# Side-chain edits in a minibinder against a DUF2917 domain-containing protein

The starting design is an 89-residue minibinder that lays its β-strands and loops against a DUF2917 domain-containing protein from Paracidovorax. All structures and binding outcomes here are computed predictions, not measurements.

Target sequence: MQALQPSSAFSVECNTTSDATPPRLCLRHREDGDILLDLPGAVMEAQFEAVDGYLVFTTENTPYEEALHVHWIARDGRVLDAVELSAPYTPAIFANAVLAAPRTVRFTFFNDGRLWSVEVARTPRRQWHGPPYPARRRARWWRPGWLLIAVQ

Starting binder sequence: MLSEEELVELAERLAEVMREEVRRDPELRARWVRVGDVDLFARVNLNPNSERLGSVFVRAPDRPRPLVVSWNRDGSMKVERVESPRRRR

Co-folded model of the target and the binder:
């Protein structure tokens, strides 16, 4: 359906190959082995699915500066959009993830009381405002995107 | 004020607690601890290919650089000062 649901579509096939480079994850689709994702991170924290794609949360699991990567992925495995959440010298833990609305995941990340959310638009939308600091969009600011990140 | 040696001792003590707690609770990932003005953040390394099993990040208000104390598969603990956080290009 159009709403996100928790997913088990992907499993971790391989992790980072070396400490010398940023960590990478290989995720393989359990039902369609031809779909293989190469995403940043060392840990797949959560995955969700809808009829139009997969929403995947990964982290780097570093000792002093954590990064959260959020990817919206088409059913055929193409990465459609990505956002990153990290701050200099700031540890964090992805936790307390819930579906707060049909296409919105809410979670905590920094130990500072802030609640973050990621909403997946049905079609890519022009975003007139940048994401709230310290979230960053991977795509250039003038390109439409599916992922809407907010903090409260 | 705690010396660097005392900060390392706190971190090593927390690392030992974490090692034992993870055996009891495989889902345990991290603990945030504050001792006076010192913040400690212990976490388990979930990368199975790493020699580091976990780490304790230590921040004290009177020190310009945080410390990281890691515990490793071979049983050793290593102390390092956090260097520039700049990511690769």
């Amino acid at each position: 359906m159009q709403a996100l649901q928790p997913s088990s579509a992907f499993s971790v096939e391989c992790n980072t190959t070396s400490d010398a480079t940023p960590p990478r994850l290989c995720l393989r689709h359990r039902e369609d082995g031809d779909i293989l994702l190469d995403l940043p991170g060392a840990v797949m924290e959560a995955q969700f699915e809808a009829v139009d794609g997969y929403l995947v949360f990964t982290t780097e699991n570093t000792p002093y500066e954590e990064a959260l990567h959020v990817h919206w992925i088409a059913r055929d495995g193409r990465v459609l959009d990505a956002v990153e959440l990290s701050a200099p010298y700031t540890p964090a833990i992805f936790a307390n993830a819930v579906l707060a609305a049909p296409r919105t995941v809410r979670f905590t990340f920094f130990n500072d009381g802030r609640l973050w959310s990621v909403e997946v638009a049905r079609t890519p939308r022009r975003q007139w405002h940048g994401p709230p600091y310290p979230a960053r969009r991977r795509a250039r600011w003038w390109r439409p995107g599916w992922l809407l990140i907010a903090v409260q | 004020m705690l010396s660097e040696e005392e900060l390392v001792e706190l971190a090593e003590r927390l690392a030992e607690v974490m090692r034992e707690e993870v055996r009891r609770d495989p889902e345990l990932r991290a603990r945030w601890v504050r001792v006076g003005d010192v913040d400690l953040f212990a976490r388990v390394n979930l990368n199975p290919n790493s020699e580091r099993l976990g780490s304790v990040f230590v921040r004290a208000p009177d020190r310009p650089r945080p410390l990281v104390v890691s515990w490793n598969r071979d049983g050793s603990m290593k102390v390092e000062r956090v260097e520039s956080p700049r990511r690769r290009r």

The binder's Ala30, Trp32 and Phe41 cover the target loop around Pro91 and Ile93, while its Phe57, Val68 and Val82 meet target Tyr64. Binder Arg29 forms a salt bridge with target Glu45, Arg43 with Glu66, and Arg87 with Glu60 and Glu84.

Each mutant is built on and compared with the parent, the best design so far.

## 1. p.Leu46Arg + p.Phe57Asn

The predicted change in binding is a large increase. Loop residue Arg46 keeps leucine's contact with target Val43 and trades its Asn61 contacts for a salt bridge to Glu45. On the third strand, Asn57 still meets target Tyr64 but no longer reaches Pro91. The new charge pair is a plausible cause, although neither edit is isolated. Both are carried forward.

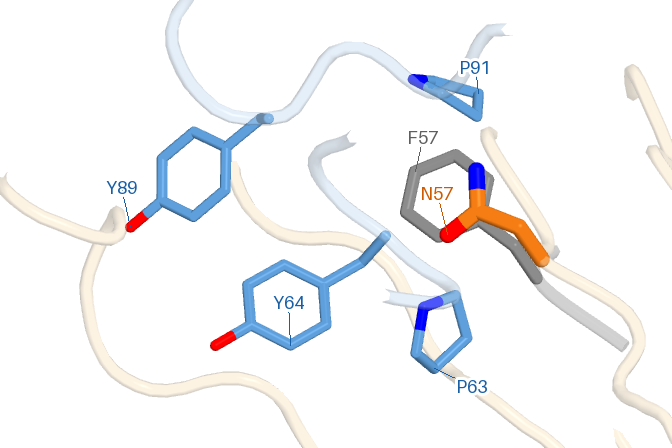
Binder p.Phe57Asn with target Pro63, Tyr64, Tyr89 and Pro91, showing the old side chain in gray, the new in orange and target residues in blue. The close-ups each come from a single predicted structure, whose polar contacts are dashed; some don't hold up in repeat predictions, and the text doesn't count them.

## 2. p.Phe41Val + p.Arg43Phe

Carrying these second-strand edits, the binder is predicted to be much weaker than the parent. Val41 retains target Pro91 but loses Ile93. Phe43 lies against target Pro63, Pro91 and Ile93, giving up arginine's Glu66 salt bridge and hydrogen bonds to Asn61 and the Ala92 backbone. Nonpolar contact apparently fails to cover these losses, and the parent stands.

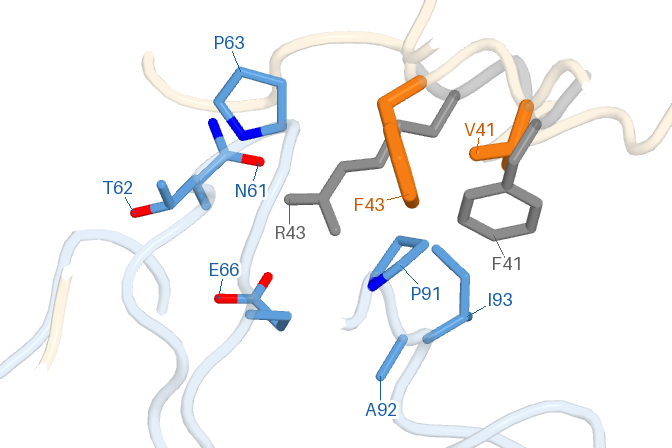
Binder p.Arg43Phe and p.Phe41Val with target Asn61, Pro63, Glu66, Pro91 and Ile93.

## 3. p.Ala30Gln + p.Arg88Gln

With the parent as the baseline, this pair sharply lowers predicted affinity. Gln30, on the first strand, touches target Ile93 as alanine does. In the tail, Arg88 pairs with target Glu60, Glu65 and Glu84, whereas neutral Gln88 finds no lasting partner. Less positive charge at this acidic patch may explain the drop, though Gln30 could contribute. Neither edit is kept.

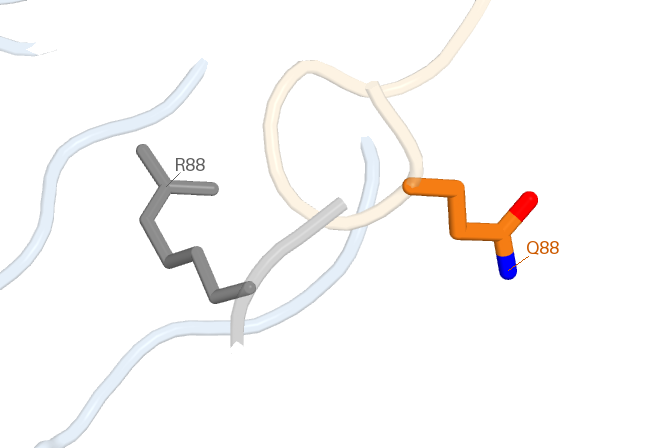
Binder p.Arg88Gln, with the old binder laid onto the new pose and no target residue near enough to draw.

## 4. p.Arg29Ser + p.Arg46Glu

These edits are expected to strongly disfavor complex formation. The mutant has no reliable docking position, so its contacts are unknown. In the parent, both loop arginines pair with target Glu45. Serine removes one positive charge and glutamate reverses the other, which would likely repel that carboxylate. The parent is retained.

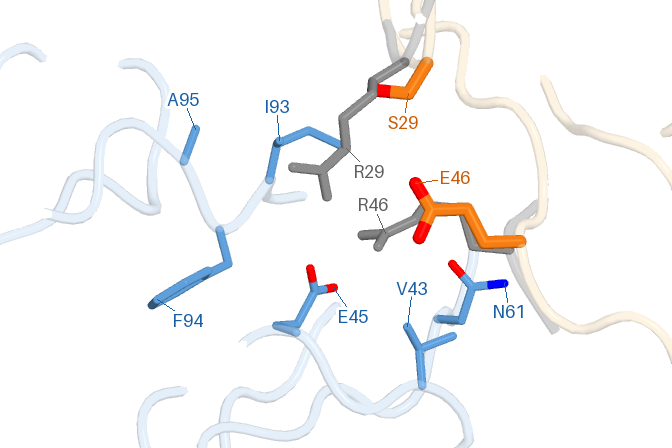
Binder p.Arg46Glu and p.Arg29Ser, laid onto the earlier design's pose, with target Val43, Glu45, Ile93 and Phe94.

## 5. p.Arg29Ile

Predicted binding under this edit is severely impaired, and the binder again cannot be placed with confidence. Arg29 pairs with target Glu45, rests against Ile93 and hydrogen-bonds to the Phe94 backbone. Isoleucine could supply only the nonpolar contact, suggesting that arginine's charged, hydrogen-donating tip is needed here. Arg29 stays.

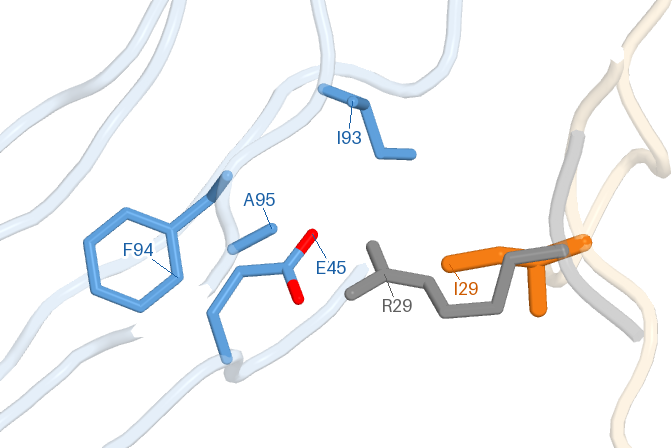
Binder p.Arg29Ile with target Glu45, Ile93, Phe94 and Ala95.

## 6. p.Trp32Thr + p.Arg59Tyr

The computed effect on binding is a large decrease, with no dependable bound arrangement. In the parent, first-strand Trp32 lies against target Asn111, and third-strand Arg59 hydrogen-bonds to the target's Tyr89 backbone. Threonine offers far less surface and tyrosine lacks the charge, so either could matter. Both are discarded.

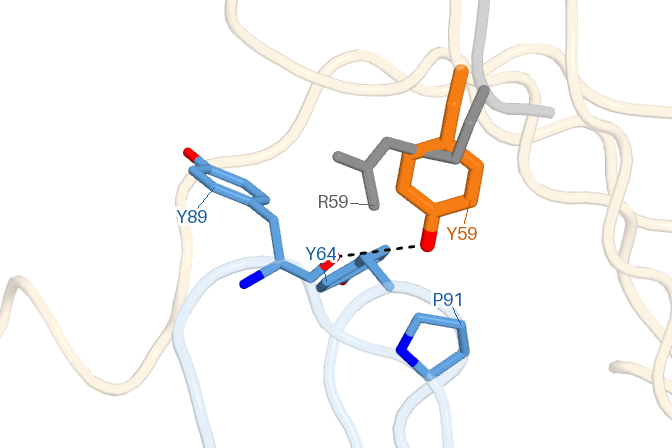
Binder p.Arg59Tyr with target Tyr64, Tyr89 and Pro91.

## 7. p.Val68Ala + p.Arg86Phe

This mutant is predicted to bind far more weakly than the parent. Ala68, on the fourth strand, keeps target Tyr64 but loses Pro63. In the tail, Phe86 meets target Thr21, Pro22 and Thr62, abandoning the Glu60 salt bridge, the Tyr64 contact and a backbone hydrogen bond to Glu65. Both edits may loosen the grip on this target loop, and neither is adopted.

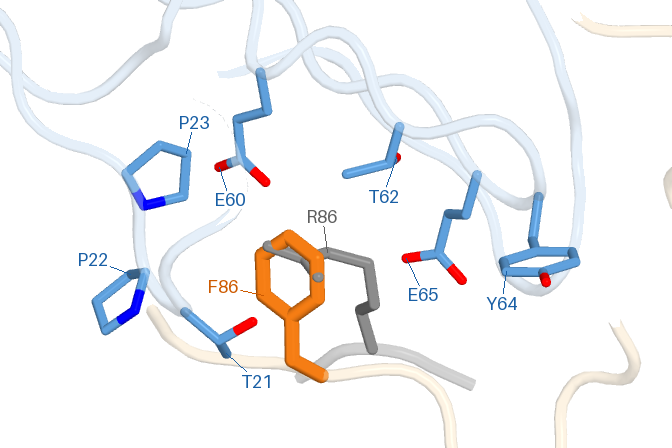
Binder p.Arg86Phe with target Thr21, Pro22, Glu60, Thr62, Tyr64 and Glu65.

## 8. p.Asn45Arg + p.Arg89Leu

Relative to the parent, these edits greatly reduce modelled affinity. Loop residue Asn45 hydrogen-bonds to target Asn61, whereas Arg45 merely touches it, and binder Arg46 loses target Val43. At the C-terminus, Leu89 only grazes target Pro22 and Tyr64, replacing an arginine with no persistent contact. Disturbance around target Asn61 seems the likelier cause. The parent stands.

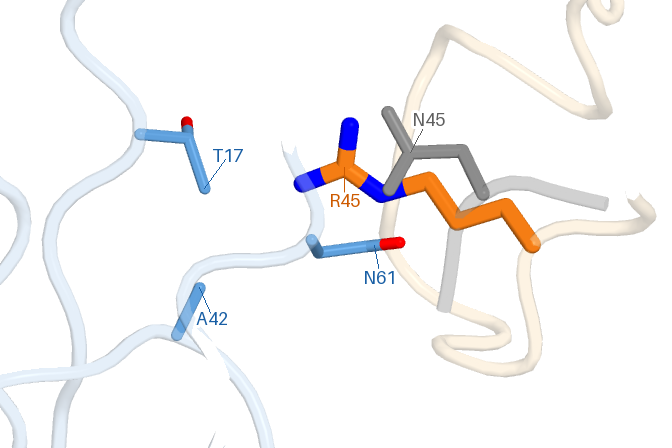
Binder p.Asn45Arg with target Thr17, Ala42 and Asn61.

## 9. p.Phe41Trp + p.Asn49His

This pair is predicted to disfavor complex formation. Trp41 keeps target Pro91 and Ile93 and adds Ala92. Loop residue His49 touches target Asn15 but loses asparagine's hydrogen bond to it and the Thr17 contact. The larger ring may fit less well, or the lost bond may outweigh it. Neither edit is kept.

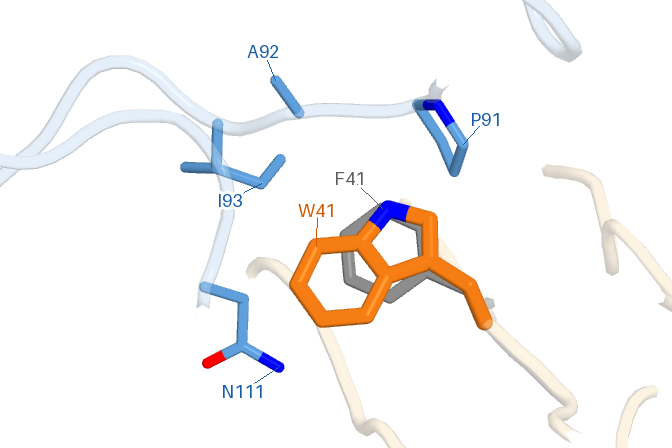
Binder p.Phe41Trp with target Pro91, Ala92, Ile93 and Asn111.

## 10. p.Arg86Ala

Binding under this edit is predicted to improve. Alanine gives up target Glu60 and Thr62 but, unlike Phe86, preserves the Tyr64 contact and the backbone hydrogen bond to Glu65. Binder Arg88 also gains contact with target Glu65. A small residue may let the arginine-rich tail settle while keeping its backbone anchor. This mutant becomes the parent.

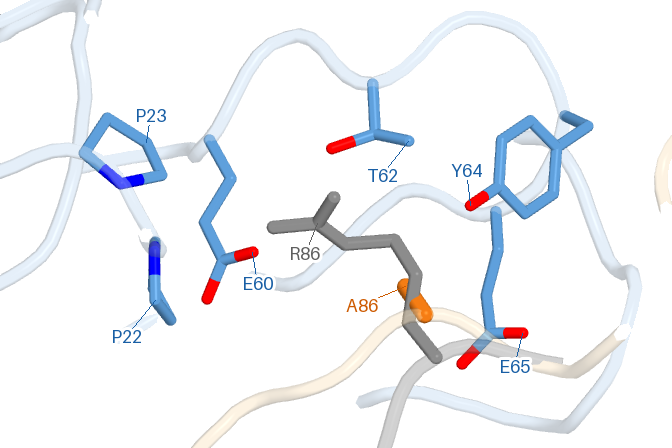
Binder p.Arg86Ala with target Glu60, Thr62, Tyr64 and Glu65.

## 11. p.Arg43Gln + p.Ser55Ile

The predicted result is a large decrease in binding, and no trustworthy placement emerges. Arg43 pairs with target Glu66 and hydrogen-bonds to the backbone of Asn61, Thr62 and Ala92, a network that shorter, neutral glutamine probably cannot reproduce. On the third strand, isoleucine may also crowd target Pro63, which Ser55 touches. Both edits are dropped.

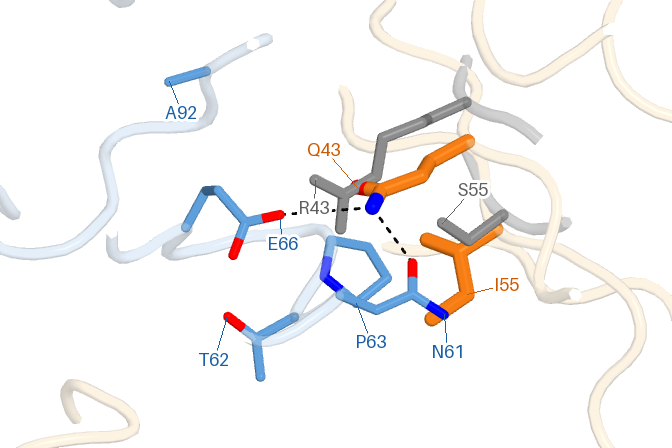
Binder p.Arg43Gln and p.Ser55Ile with target Asn61, Thr62, Pro63, Glu66 and Ala92.

## 12. p.Val44Tyr + p.Arg59Leu

With these edits, the binder is expected to be much weaker than the parent. Second-strand Val44 only brushes target Asn61, and Tyr44 makes no lasting contact. Leu59 skims target Tyr89 and Pro91, and its side chain cannot form arginine's hydrogen bond. Binder Arg88 also loses target Glu60 and Glu65, while Arg87 picks up Glu60 and Glu84. The cause is unresolved, and the parent stays.

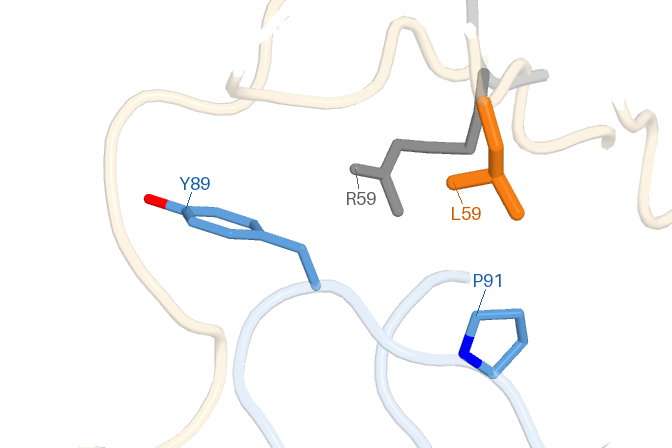
Binder p.Arg59Leu with target Tyr89 and Pro91.

## 13. p.Asn47Val + p.Arg89Tyr

Against the parent, this pair raises predicted affinity. Loop residue Val47 exchanges target Asn15 and Ala42 for Asn61. Where Arg89 has no steady partner, the binder's new Tyr89 hydrogen-bonds to target Glu65, Ser86 and the Ala87 backbone, and lies against Pro88 and Arg136. Binder Arg87 takes over target Glu60 from Arg88. A ring with a hydroxyl plausibly suits this partly polar patch, although Val47 may share the credit. Both edits are carried forward.

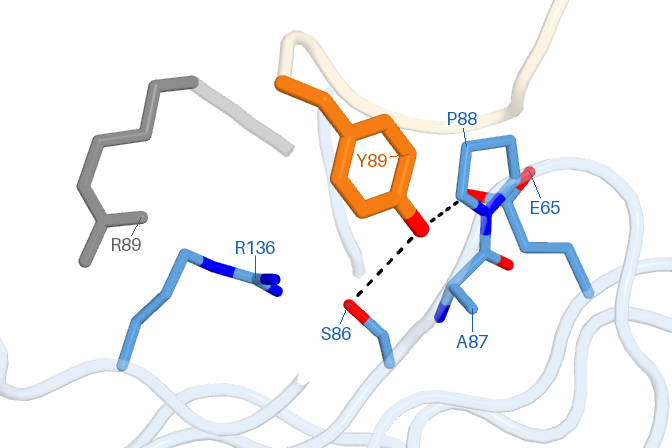
Binder p.Arg89Tyr, with the old binder laid onto the new pose, beside target Glu65, Ser86, Ala87, Pro88 and Arg136.

## 14. p.Arg59Tyr + p.Pro64Gly

These edits are predicted to strongly disfavor complex formation, leaving the binder's position uncertain. In the parent, Arg59 hydrogen-bonds to the backbone of target Tyr89, a residue that binder Pro64 scarcely reaches. Glycine may make its loop too flexible, adding to any cost of replacing arginine. The parent is unchanged.

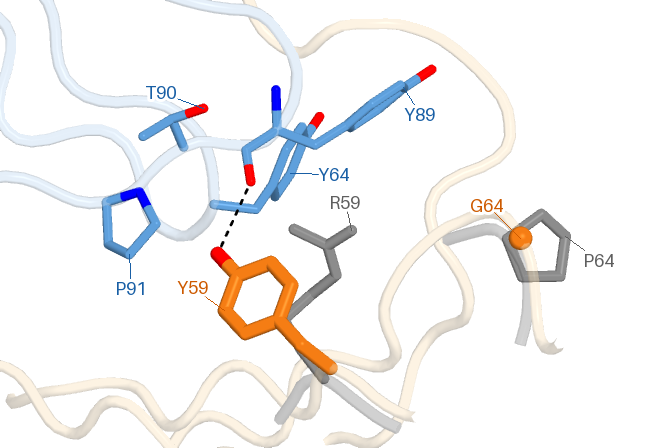
Binder p.Arg59Tyr and p.Pro64Gly with target Tyr64, Tyr89, Thr90 and Pro91.

## 15. p.Arg59Tyr + p.Val82Lys

Modelled binding under this pair is greatly impaired. Tyr59 keeps the hydrogen bond to the target's Tyr89 backbone and adds Pro91, so that bond alone cannot explain the results at this position. Loop residue Val82 touches target Tyr64 and Tyr89, but Lys82 meets only Tyr64. Charged lysine may suit these rings poorly. Neither edit is retained.

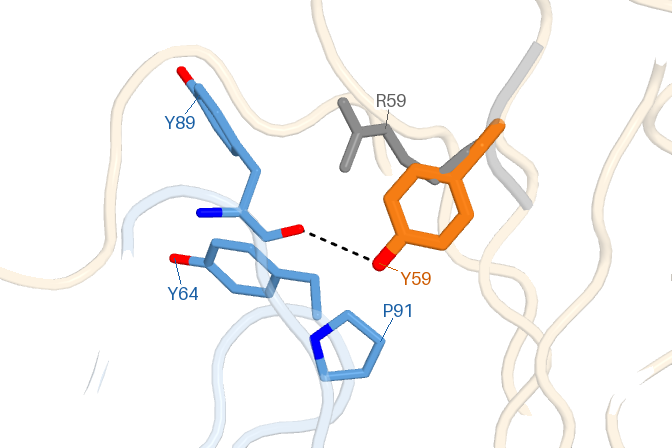
Binder p.Arg59Tyr with target Tyr64, Tyr89 and Pro91.

## 16. p.Ala30Met + p.Pro66Val

The computed change in binding is a large decrease. Met30 contacts target Ile93 more fully than alanine, and loop residue Val66 meets target Tyr89 as proline does. Elsewhere, binder Ser55, Asn57 and Arg65 lose target Pro63, Tyr64 and Tyr89, respectively, while other contacts form. This suggests a less favorable seating, and the parent stands.

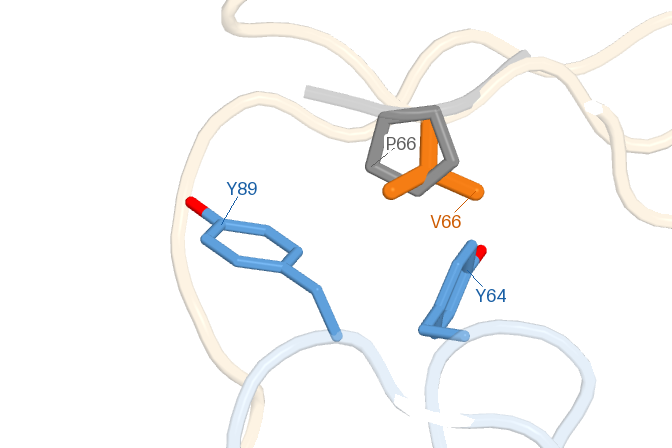
Binder p.Pro66Val with target Tyr64 and Tyr89.

## 17. p.Val82Lys + p.Ser84His

Carrying these edits, the binder is predicted to be weaker than the parent. Lys82 again keeps target Tyr64 but loses Tyr89. Ser84 barely reaches those tyrosines, whereas His84 and its binder neighbor Glu83 make backbone hydrogen bonds to target Tyr89. These apparently do not replace valine's nonpolar contact. Both edits are set aside.

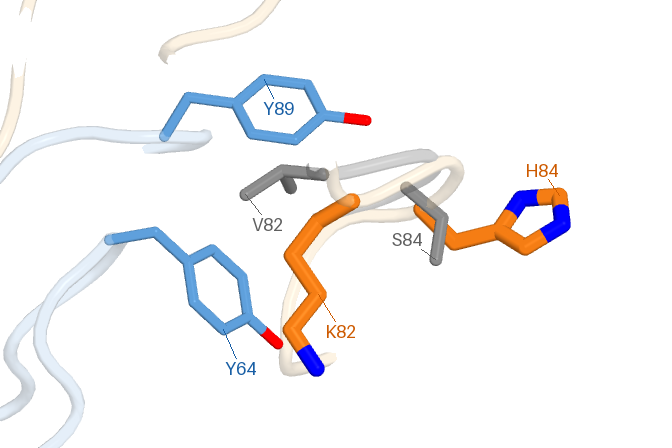
Binder p.Val82Lys and p.Ser84His with target Tyr64 and Tyr89.

## 18. p.Pro66Val

Compared with the parent, this edit lowers predicted affinity. Val66 still touches target Tyr89, but binder Arg65 loses it, while binder Glu83 and Ser84 gain backbone hydrogen bonds to it. Proline's rigidity may hold the loop in a better shape. The drop is smaller than in mutant 16, implying an added cost from Met30 there. Pro66 stays.

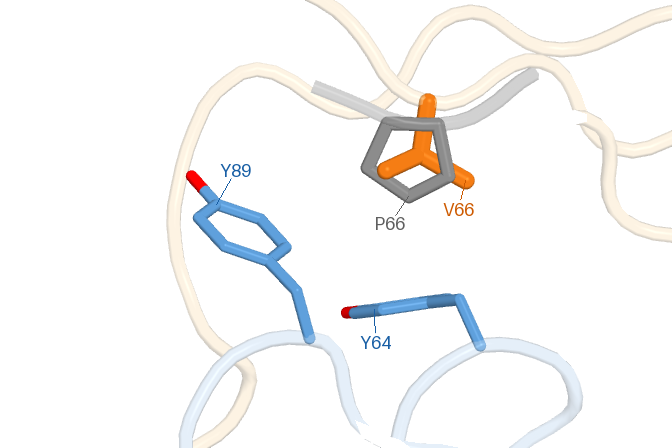
Binder p.Pro66Val with target Tyr64 and Tyr89.

## The final design

The best design is mutant 13, carrying p.Leu46Arg + p.Asn47Val + p.Phe57Asn + p.Arg86Ala + p.Arg89Tyr. Its interface is confidently modelled, and its predicted binding is far better than the starting design's.

Final binder sequence: MLSEEELVELAERLAEVMREEVRRDPELRARWVRVGDVDLFARVNRVPNSERLGSVNVRAPDRPRPLVVSWNRDGSMKVERVESPARRY

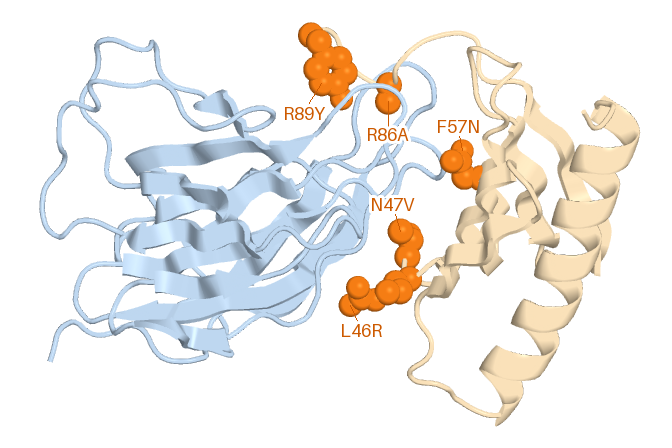
The whole final complex, with the target pale blue, the binder pale orange and side chains that differ from the start as orange spheres.

## What the target wants from a binder

The predictions favor arginines facing the target's glutamates: binder Arg29 and Arg46 at Glu45, Arg43 at Glu66, and tail arginines near Glu60 and Glu84. Arg29 has the most direct support. Binder Arg59 also appears worth keeping, although it is never edited alone.

Target Pro63, Tyr64 and Tyr89 appear to suit compact nonpolar partners, namely binder Pro66, Val68 and Val82. The predictions also favor retaining binder Phe41 over target Pro91 and Ile93, Trp32 against Asn111, and Asn45 as a hydrogen-bond partner for Asn61. In the tail, they favor a small residue at binder position 86 and, on paired evidence, tyrosine at 89.

They disfavor removing or reversing the positive charges facing target Glu45 and replacing binder Pro66 with valine. Less certainly, because the edits come in pairs, they argue against enlarging binder positions 30 and 55, introducing lysine at 82, and trading the polar network of Arg43 for hydrophobic contact.